An arginine in a surface loop is the most distinctive residue of the site studied here, on an RloB-like protein from Alphaproteobacteria. It offers a positive charge and a long aliphatic stem, next to exposed loop backbone and a partly nonpolar helix. A 64-residue minibinder with three helices was varied against this site. All structures and effects came from computational prediction, and none was confirmed by experiment.

Target sequence: MSRQKRKVVPQRRRIFVGCEGESEQGYVALLTRLAETQRLAVHLDAVLLQPGGGDPSSLVDLAIKRAGEREKRHGAFEGRFILLDDDKLGISPDRDARITPAANKAGLGLIWQHTCHEALLLRHLEGCAQRRPGSTALAMTALSQAWPGYRKGMPAARLAERIDHGAIARAAAVEAALAGLLTTIGFIEPA

Starting binder sequence: MSLEELLRKIDEALKNGESFKKFEAALERILKKHGGPSPDELIAIERAHNAIKEEFERVKRRRR

The predicted pose of the binder on its target:
Amino acid sequence: MSRQKRKVVPQRRRIFVGCEGESEQGYVALLTRLAETQRLAVHLDAVLLQPGGGDPSSLVDLAIKRAGEREKRHGAFEGRFILLDDDKLGISPDRDARITPAANKAGLGLIWQHTCHEALLLRHLEGCAQRRPGSTALAMTALSQAWPGYRKGMPAARLAERIDHGAIARAAAVEAALAGLLTTIGFIEPA
Amino acid sequence: MSLEELLRKIDEALKNGESFKKFEAALERILKKHGGPSPDELIAIERAHNAIKEEFERVKRRRR
């Protein structure tokens, strides 16, 4: 009578995540690890944006290029994101003004980290969700106090010692910038 | 230099129109001092830094 409708066999949904450095790649690898433990069928392509200009506008341009190249080789991404520090905004206002239009045109979700990646990590830790260090120097000091074993570029297994699914939920509650990525992975429900 | 002393100097710098960069440089030196700030001191510094940064930006906008 009714034909059992076959669910799409899990082809892992591919998600592009542009990364300024190895520390961001490690965080994305951690998200992959956590997604696997929840049996979410995703592949996070953590693409290092080097060599680049290092400024946010140049990183966005490079992310768009890298995502396009990888789609031609490996098929479409279900989502495209970039992790960006906001501590360099305001240095080149004319270049900064091009970021949002370029990202919107390319369907690239901007994940601004105030002020840096380590501040984002800090807000994953228990008791630290409300911490808002206003400079990268303050962020580094705060993270070092809260996580003495932290080092830049830590691999996912080491990050997982402090950042579990509860930490992701905690960060999601205070990091609106992550919402698109976390929703696309399946860690949180769409708003 | 103690946290109280830093905060007083920041207030004087604001009254004299000194740049926010001088404040941030002084703050970085305090962060590197022997022993560094306690966790409670760091949270207080964080809150003060955000408030002062907002005040500098507010003054900057009013001059337009």
């Amino acid at each position: 009578m009714s034909r059992q409708k076959r669910k799409v066999v899990p082809q892992r949904r591919r998600i592009f995540v542009g990364c300024e450095g190895e520390s961001e790649q490690g965080y994305v690898a951690l998200l992959t690890r956590l997604a696997e433990t929840q049996r979410l069928a995703v592949h996070l392509d953590a693409v290092l944006l080097q060599p680049g200009g290092g400024d946010p506008s140049s990183l966005v341009d490079l992310a768009i290029k890298r995502a396009g190249e990888r789609e031609k080789r490996h098929g479409a991404f279900e989502g495209r994101f970039i992790l960006l520090d906001d501590d360099k905004l305001g240095i080149s206002p004319d270049r900064d003004a091009r970021i949002t239009p370029a990202a919107n045109k390319a369907g690239l979700g901007l994940i601004w980290q105030h002020t840096c990646h380590e501040a984002l990590l800090l807000r994953h830790l228990e008791g630290c969700a409300q911490r808002r260090p206003g400079s990268t120097a303050l962020a580094m000091t705060a993270l070092s106090q809260a996580w003495p074993g932290y080092r830049k570029g830590m691999p996912a297994a080491r990050l997982a010692e402090r950042i579990d699914h509860g930490a992701i939920a905690r960060a999601a509650a205070v990091e609106a910038a992550l919402a698109g990525l976390l929703t696309t992975i399946g860690f949180i429900e769409p708003a | 230099m103690s946290l109280e002393e830093l905060l007083r100097k920041i207030d004087e710098a604001l009254k004299n129109g000194e740049s926010f960069k001088k404040f941030e440089a002084a703050l970085e030196r305090i962060l590197k001092k022997h022993g560094g700030p306690s966790p409670d001191e760091l949270i207080a510094i964080e809150r003060a830094h955000n408030a002062i940064k907002e005040e500098f930006e507010r003054v900057k906008r009013r001059r337009r």

In the starting model, the binder's third helix met the target loop from R131 to G134, with binder E46 forming a salt bridge to R131. The second and third helices also covered parts of the target helix bearing A137, L138, T141, A142 and Q145. Each mutant was made from, and compared with, the best design so far, called the template.

## Positions 17, 35 and 37

The first mutant combined three loop substitutions: G to S at position 17, G to P at position 35 and P to I at position 37. Neither glycine had a lasting target contact, while the backbone of P37 hydrogen-bonded to target Q145. The mutant was predicted to bind more tightly and became the template.

I37 kept the backbone bond, and S17 and P35 stayed clear of the target. Binder P39 came to rest against Q145, while binder L31 and E46 lost their packing against target A137 and R132, respectively. Replacing glycines may have stiffened the loops, but no single substitution could be credited.

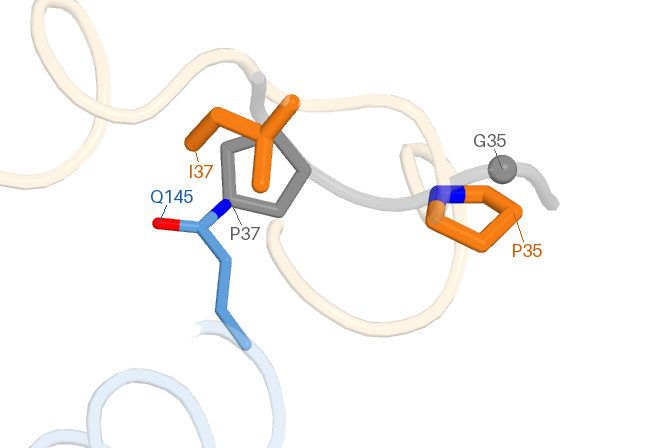
P to I at position 37 and G to P at position 35 near target Q145, with old side chains in gray, new ones in orange and target residues in blue. Throughout, dashed lines are the polar contacts of just the one model drawn; the description keeps to bonds found in a majority of the models.

## Position 18

E to V at position 18 replaced a loop glutamate that did not engage the target. Predicted binding was essentially unchanged, and the template was kept. Valine made no contact either, suggesting that charge mattered little here.

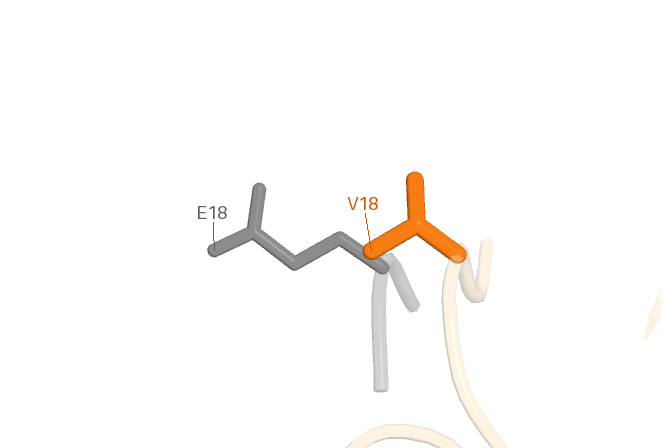
E to V at position 18, with no target residue near enough to draw.

## Proline at position 46

E to P at position 46 removed the third-helix glutamate that paired with target R131 and lay against P133. The predicted effect was strongly negative, and the substitution was dropped. The complex could not be modelled reliably. Proline cannot form a salt bridge and tends to disrupt helices, so either defect could have been responsible.

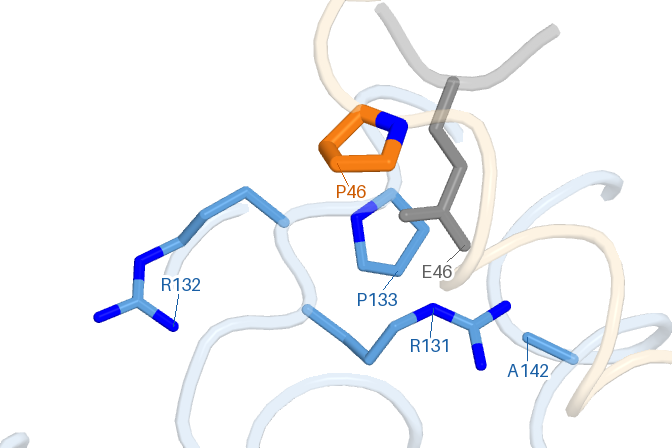
E to P at position 46, laid onto the template's pose beside target R131, R132, P133 and A142.

## Aspartate at position 46

E to D at position 46 shortened the same partner of R131 by one methylene group while keeping its charge. This mutant was predicted to bind much more weakly and was set aside.

D46 contacted target P133 and L138 and hydrogen-bonded to the G134 backbone, but formed no salt bridge. Binder N50 and K53 also lost their bonds to the target loop. Negative charge alone therefore seemed insufficient, and glutamate's length was probably needed to reach R131 with the neighboring bonds intact.

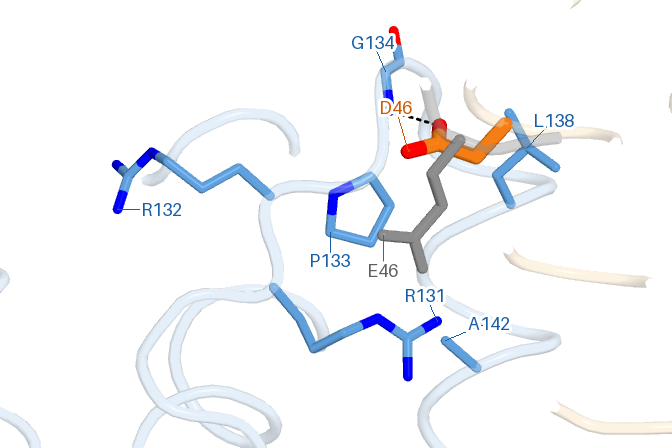
E to D at position 46, with target R131, R132, P133, G134, L138 and A142.

## Position 50

N to Q at position 50 lengthened a third-helix amide that hydrogen-bonded to the backbone of target R132. Weaker binding was predicted, so asparagine stayed. Q50 found no stable partner, and the bond from binder K53 to target G134 also disappeared. Backbone groups have little freedom to adjust, which may explain why the longer amide fitted less well.

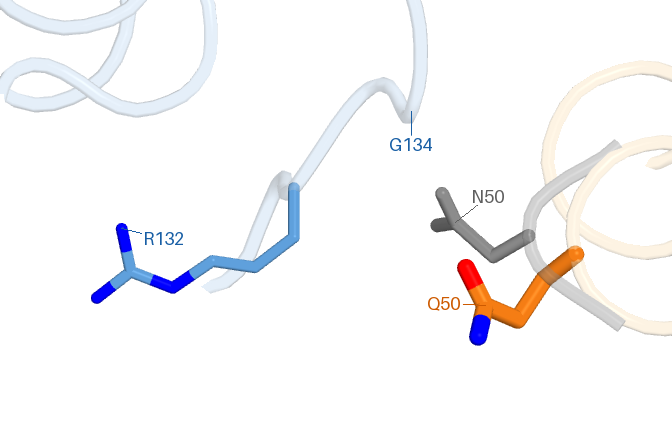
N to Q at position 50, with target R132 and G134.

## Lysine at position 46

E to K at position 46 reversed the charge of the residue that met target R131 and P133. The predicted effect was large and negative, and the template stood. No trustworthy binding arrangement emerged. Lysine would probably be repelled by R131, and the three substitutions at this position together pointed to a need for an acid of sufficient reach.

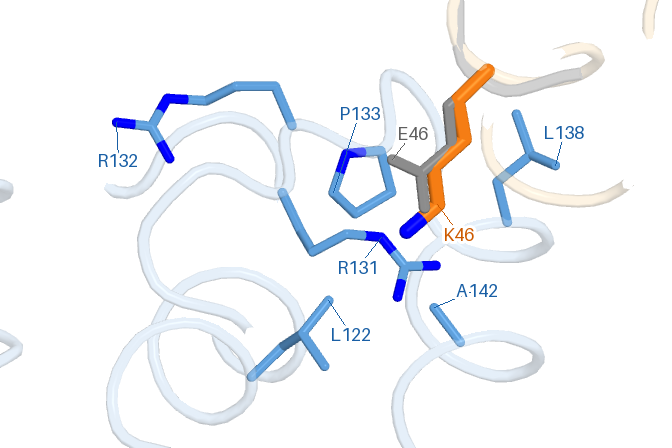
E to K at position 46, laid onto the template's pose among target L122, R131, R132, P133, L138 and A142.

## Positions 24 and 42

E to R at position 24 was paired with L to M at position 42. E24, in the second helix, only grazed target G134 and S135, whereas L42, in the third, sat against T141 and A142. The pair was predicted to bind far more weakly and was not retained.

The binder's placement became uncertain. Added positive charge near an arginine-bearing loop might have been unfavorable, as might the longer methionine, but their effects could not be separated.

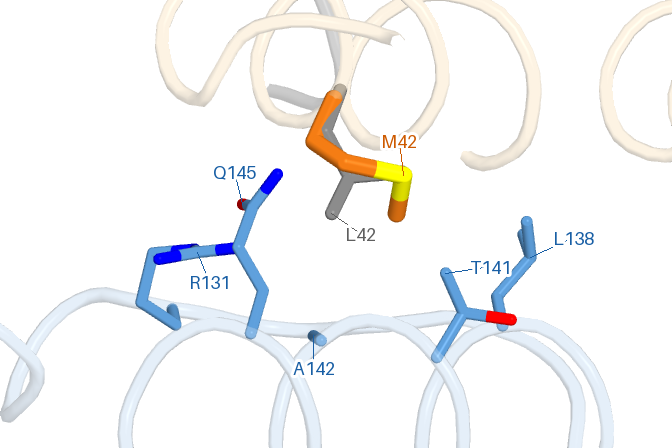
L to M at position 42, with target R131, L138, T141, A142 and Q145.

## Proline at position 27

L to P at position 27 altered a second-helix leucine that only brushed target L138 in the template. Predicted binding weakened sharply, and the mutant was discarded. It yielded no dependable model of the complex. Since the original contact was marginal, the likelier cause was distortion of the helix by proline, which lacks a backbone amide hydrogen.

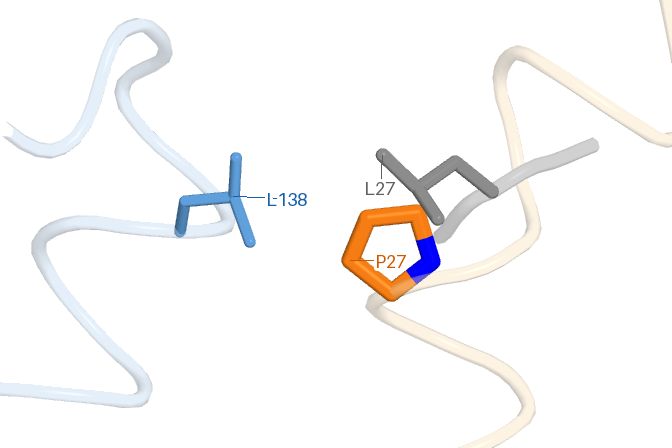
L to P at position 27, laid onto the template's pose next to target L138.

## Position 42

L to T at position 42 put a small polar residue in place of the leucine lying against target T141 and A142. The predicted effect was neutral, leaving the template as it was.

T42 kept the A142 contact and hydrogen-bonded to Q145. Binder I45 gained contact with target L138 and E46 with R132, while binder E28 parted from A137 and K53 from G134. These gains and losses appeared to cancel.

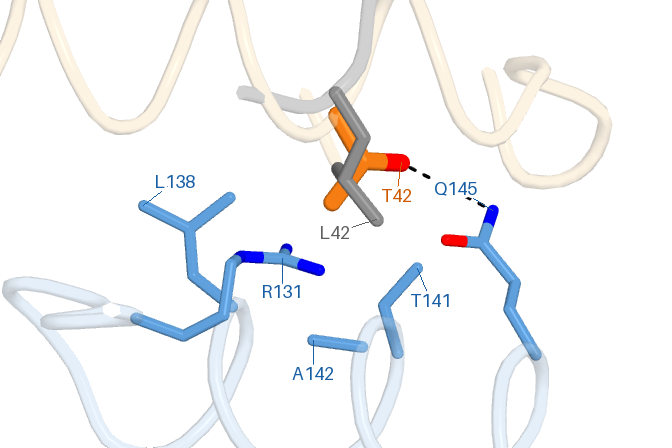
L to T at position 42, with target R131, L138, T141, A142 and Q145.

## Valine at position 27

L to V at position 27 shortened the leucine that skimmed target L138. Tighter binding was predicted, and this mutant became the new template.

V27 itself had no persistent target contact, but binder L31 regained its packing against A137, and E46 against R132. The smaller side chain may have let neighboring residues settle onto the target, without the backbone disruption expected of proline.

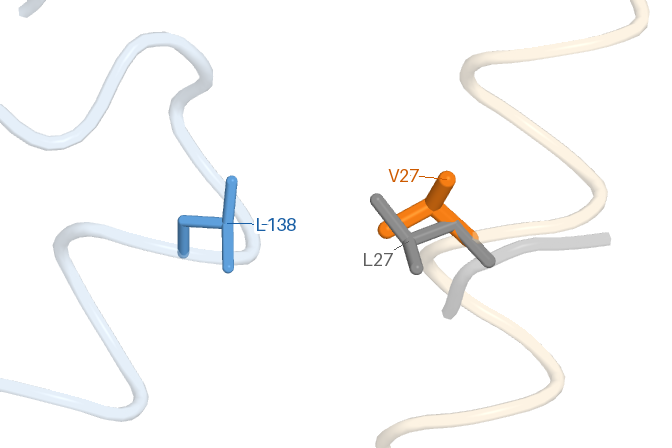
L to V at position 27, with target L138.

## Positions 33 and 38

K to E at position 33 accompanied S to T at position 38. K33, in the second helix, did not engage the target, and the loop residue S38 lay just within reach of target Q145. The predicted effect was positive, and both substitutions were carried forward.

E33 remained out of contact and T38 still only grazed Q145, but binder N50 added a hydrogen bond to the G134 backbone. A small shift in seating, or a more favorable overall charge, might have helped; neither substitution was tested alone.

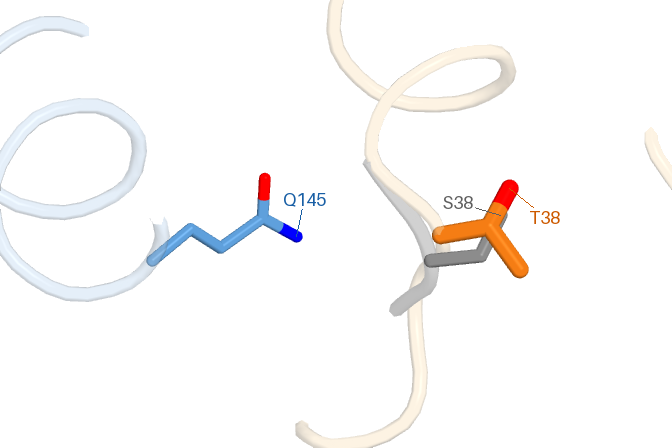
S to T at position 38, with target Q145.

## Position 23

F to V at position 23 removed an aromatic ring from the second helix, at a position with no regular target contact. The mutant was predicted to bind much more weakly and was not adopted.

V23 was likewise out of contact. Binder V27 now met target L138 and L31 met T141, while N50 lost its bond to G134. The phenylalanine may have filled space between the binder's helices, supporting the binding face from behind.

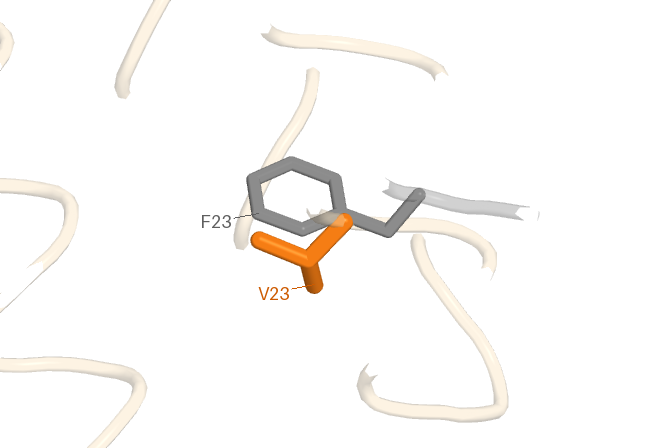
F to V at position 23, with no target residue close enough to appear.

## Position 13

A to G at position 13 removed a methyl group from the first helix, away from the target. A large negative effect was predicted, and alanine was retained. G13 made no target contact, and V27, L31 and N50 shifted as in the preceding mutant. Glycine favors helices much less than alanine does, so a less stable fold was a plausible cause.

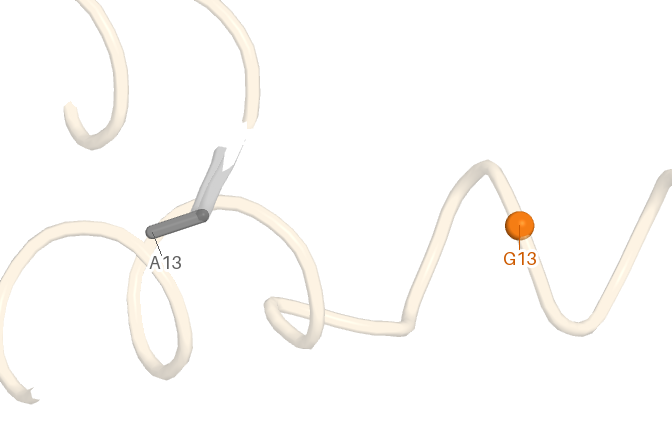
A to G at position 13, with the old binder laid onto the new pose and no target residue in range.

## Positions 4 and 62

E to Q at position 4 and R to A at position 62 removed charges from the first and third helices, neither in contact with the target. Predicted binding stayed about level, and the template was unchanged. The new residues also made no contact, consistent with tolerant positions near the chain ends.

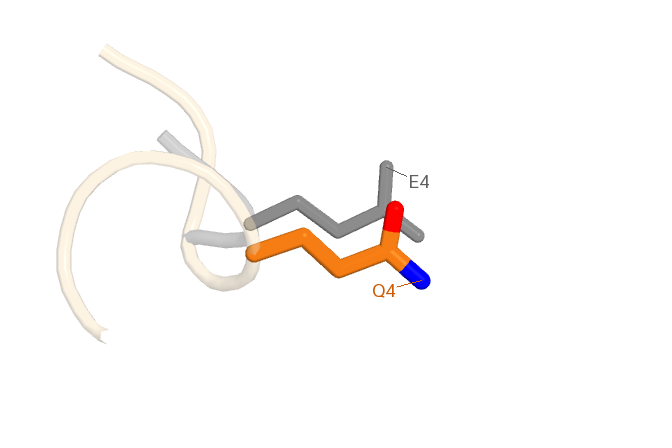
E to Q at position 4, with no target residue nearby to show.

## Positions 45 and 53

I to L at position 45 was combined with K to Q at position 53, both in the third helix. I45 lightly touched target L138, and K53 hydrogen-bonded to the G134 backbone. No appreciable change was predicted, so neither was kept.

L45 packed more fully against L138, whereas Q53 lost hold of the target, possibly an even trade. V27, L31 and N50 shifted just as in the mutants at positions 23 and 13, so those shifts alone did not explain the large penalties predicted there.

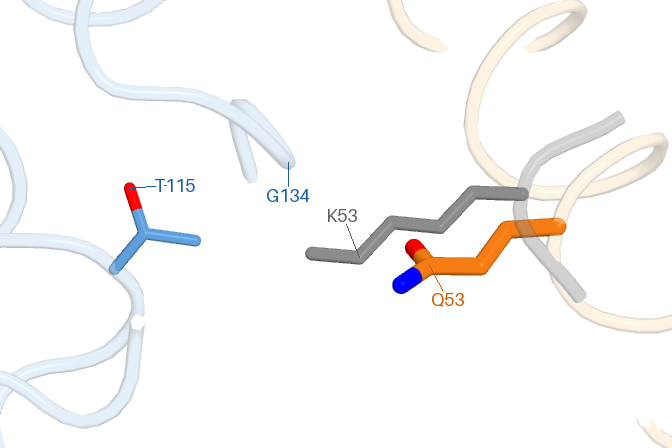
K to Q at position 53, with target T115 and G134.

## The resulting design

The best design overall carried S17, V27, E33, P35, I37 and T38. It was predicted to bind far more tightly than the starting design, with a confidently modelled interface.

Final binder sequence: MSLEELLRKIDEALKNSESFKKFEAAVERILKEHPGITPDELIAIERAHNAIKEEFERVKRRRR

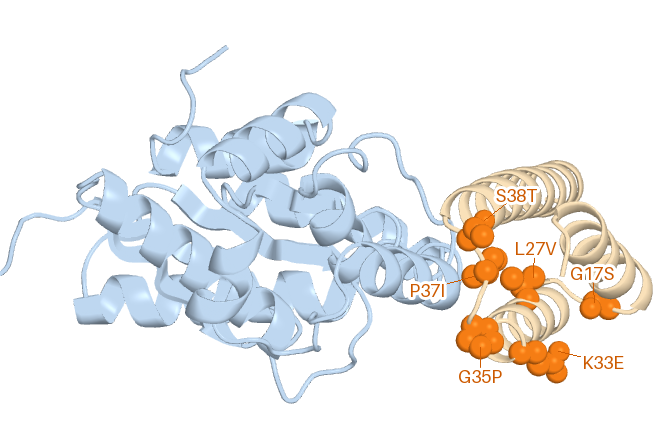
The whole final complex, with the target in pale blue, the binder in pale orange and side chains that differ from the start as orange spheres.

## What the predictions favored

Against the target loop, the predictions favored glutamate at binder position 46, paired with R131, and asparagine at position 50, bonded to the R132 and G134 backbone. Binder I43 against R131, and H49 against G134 and L138, flanked these residues but were never varied. K53 also bonded to G134, although it could be replaced without predicted cost when position 45 changed too.

Along the target helix, binder L31 covered A137 and L138, E28 lay against A137, and the backbone at position 37 bonded to Q145. Position 42, facing A142, accepted leucine or threonine, and position 27 did better with valine than leucine. The retained substitutions added little direct contact and seemed instead to improve how existing contacts were presented.

The predictions disfavored shortening or reversing the acid at position 46, lengthening the amide at position 50, placing proline at helical positions 27 or 46, and combining R24 with M42. They also favored preserving A13 and F23, which probably supported the binder's fold without touching the target.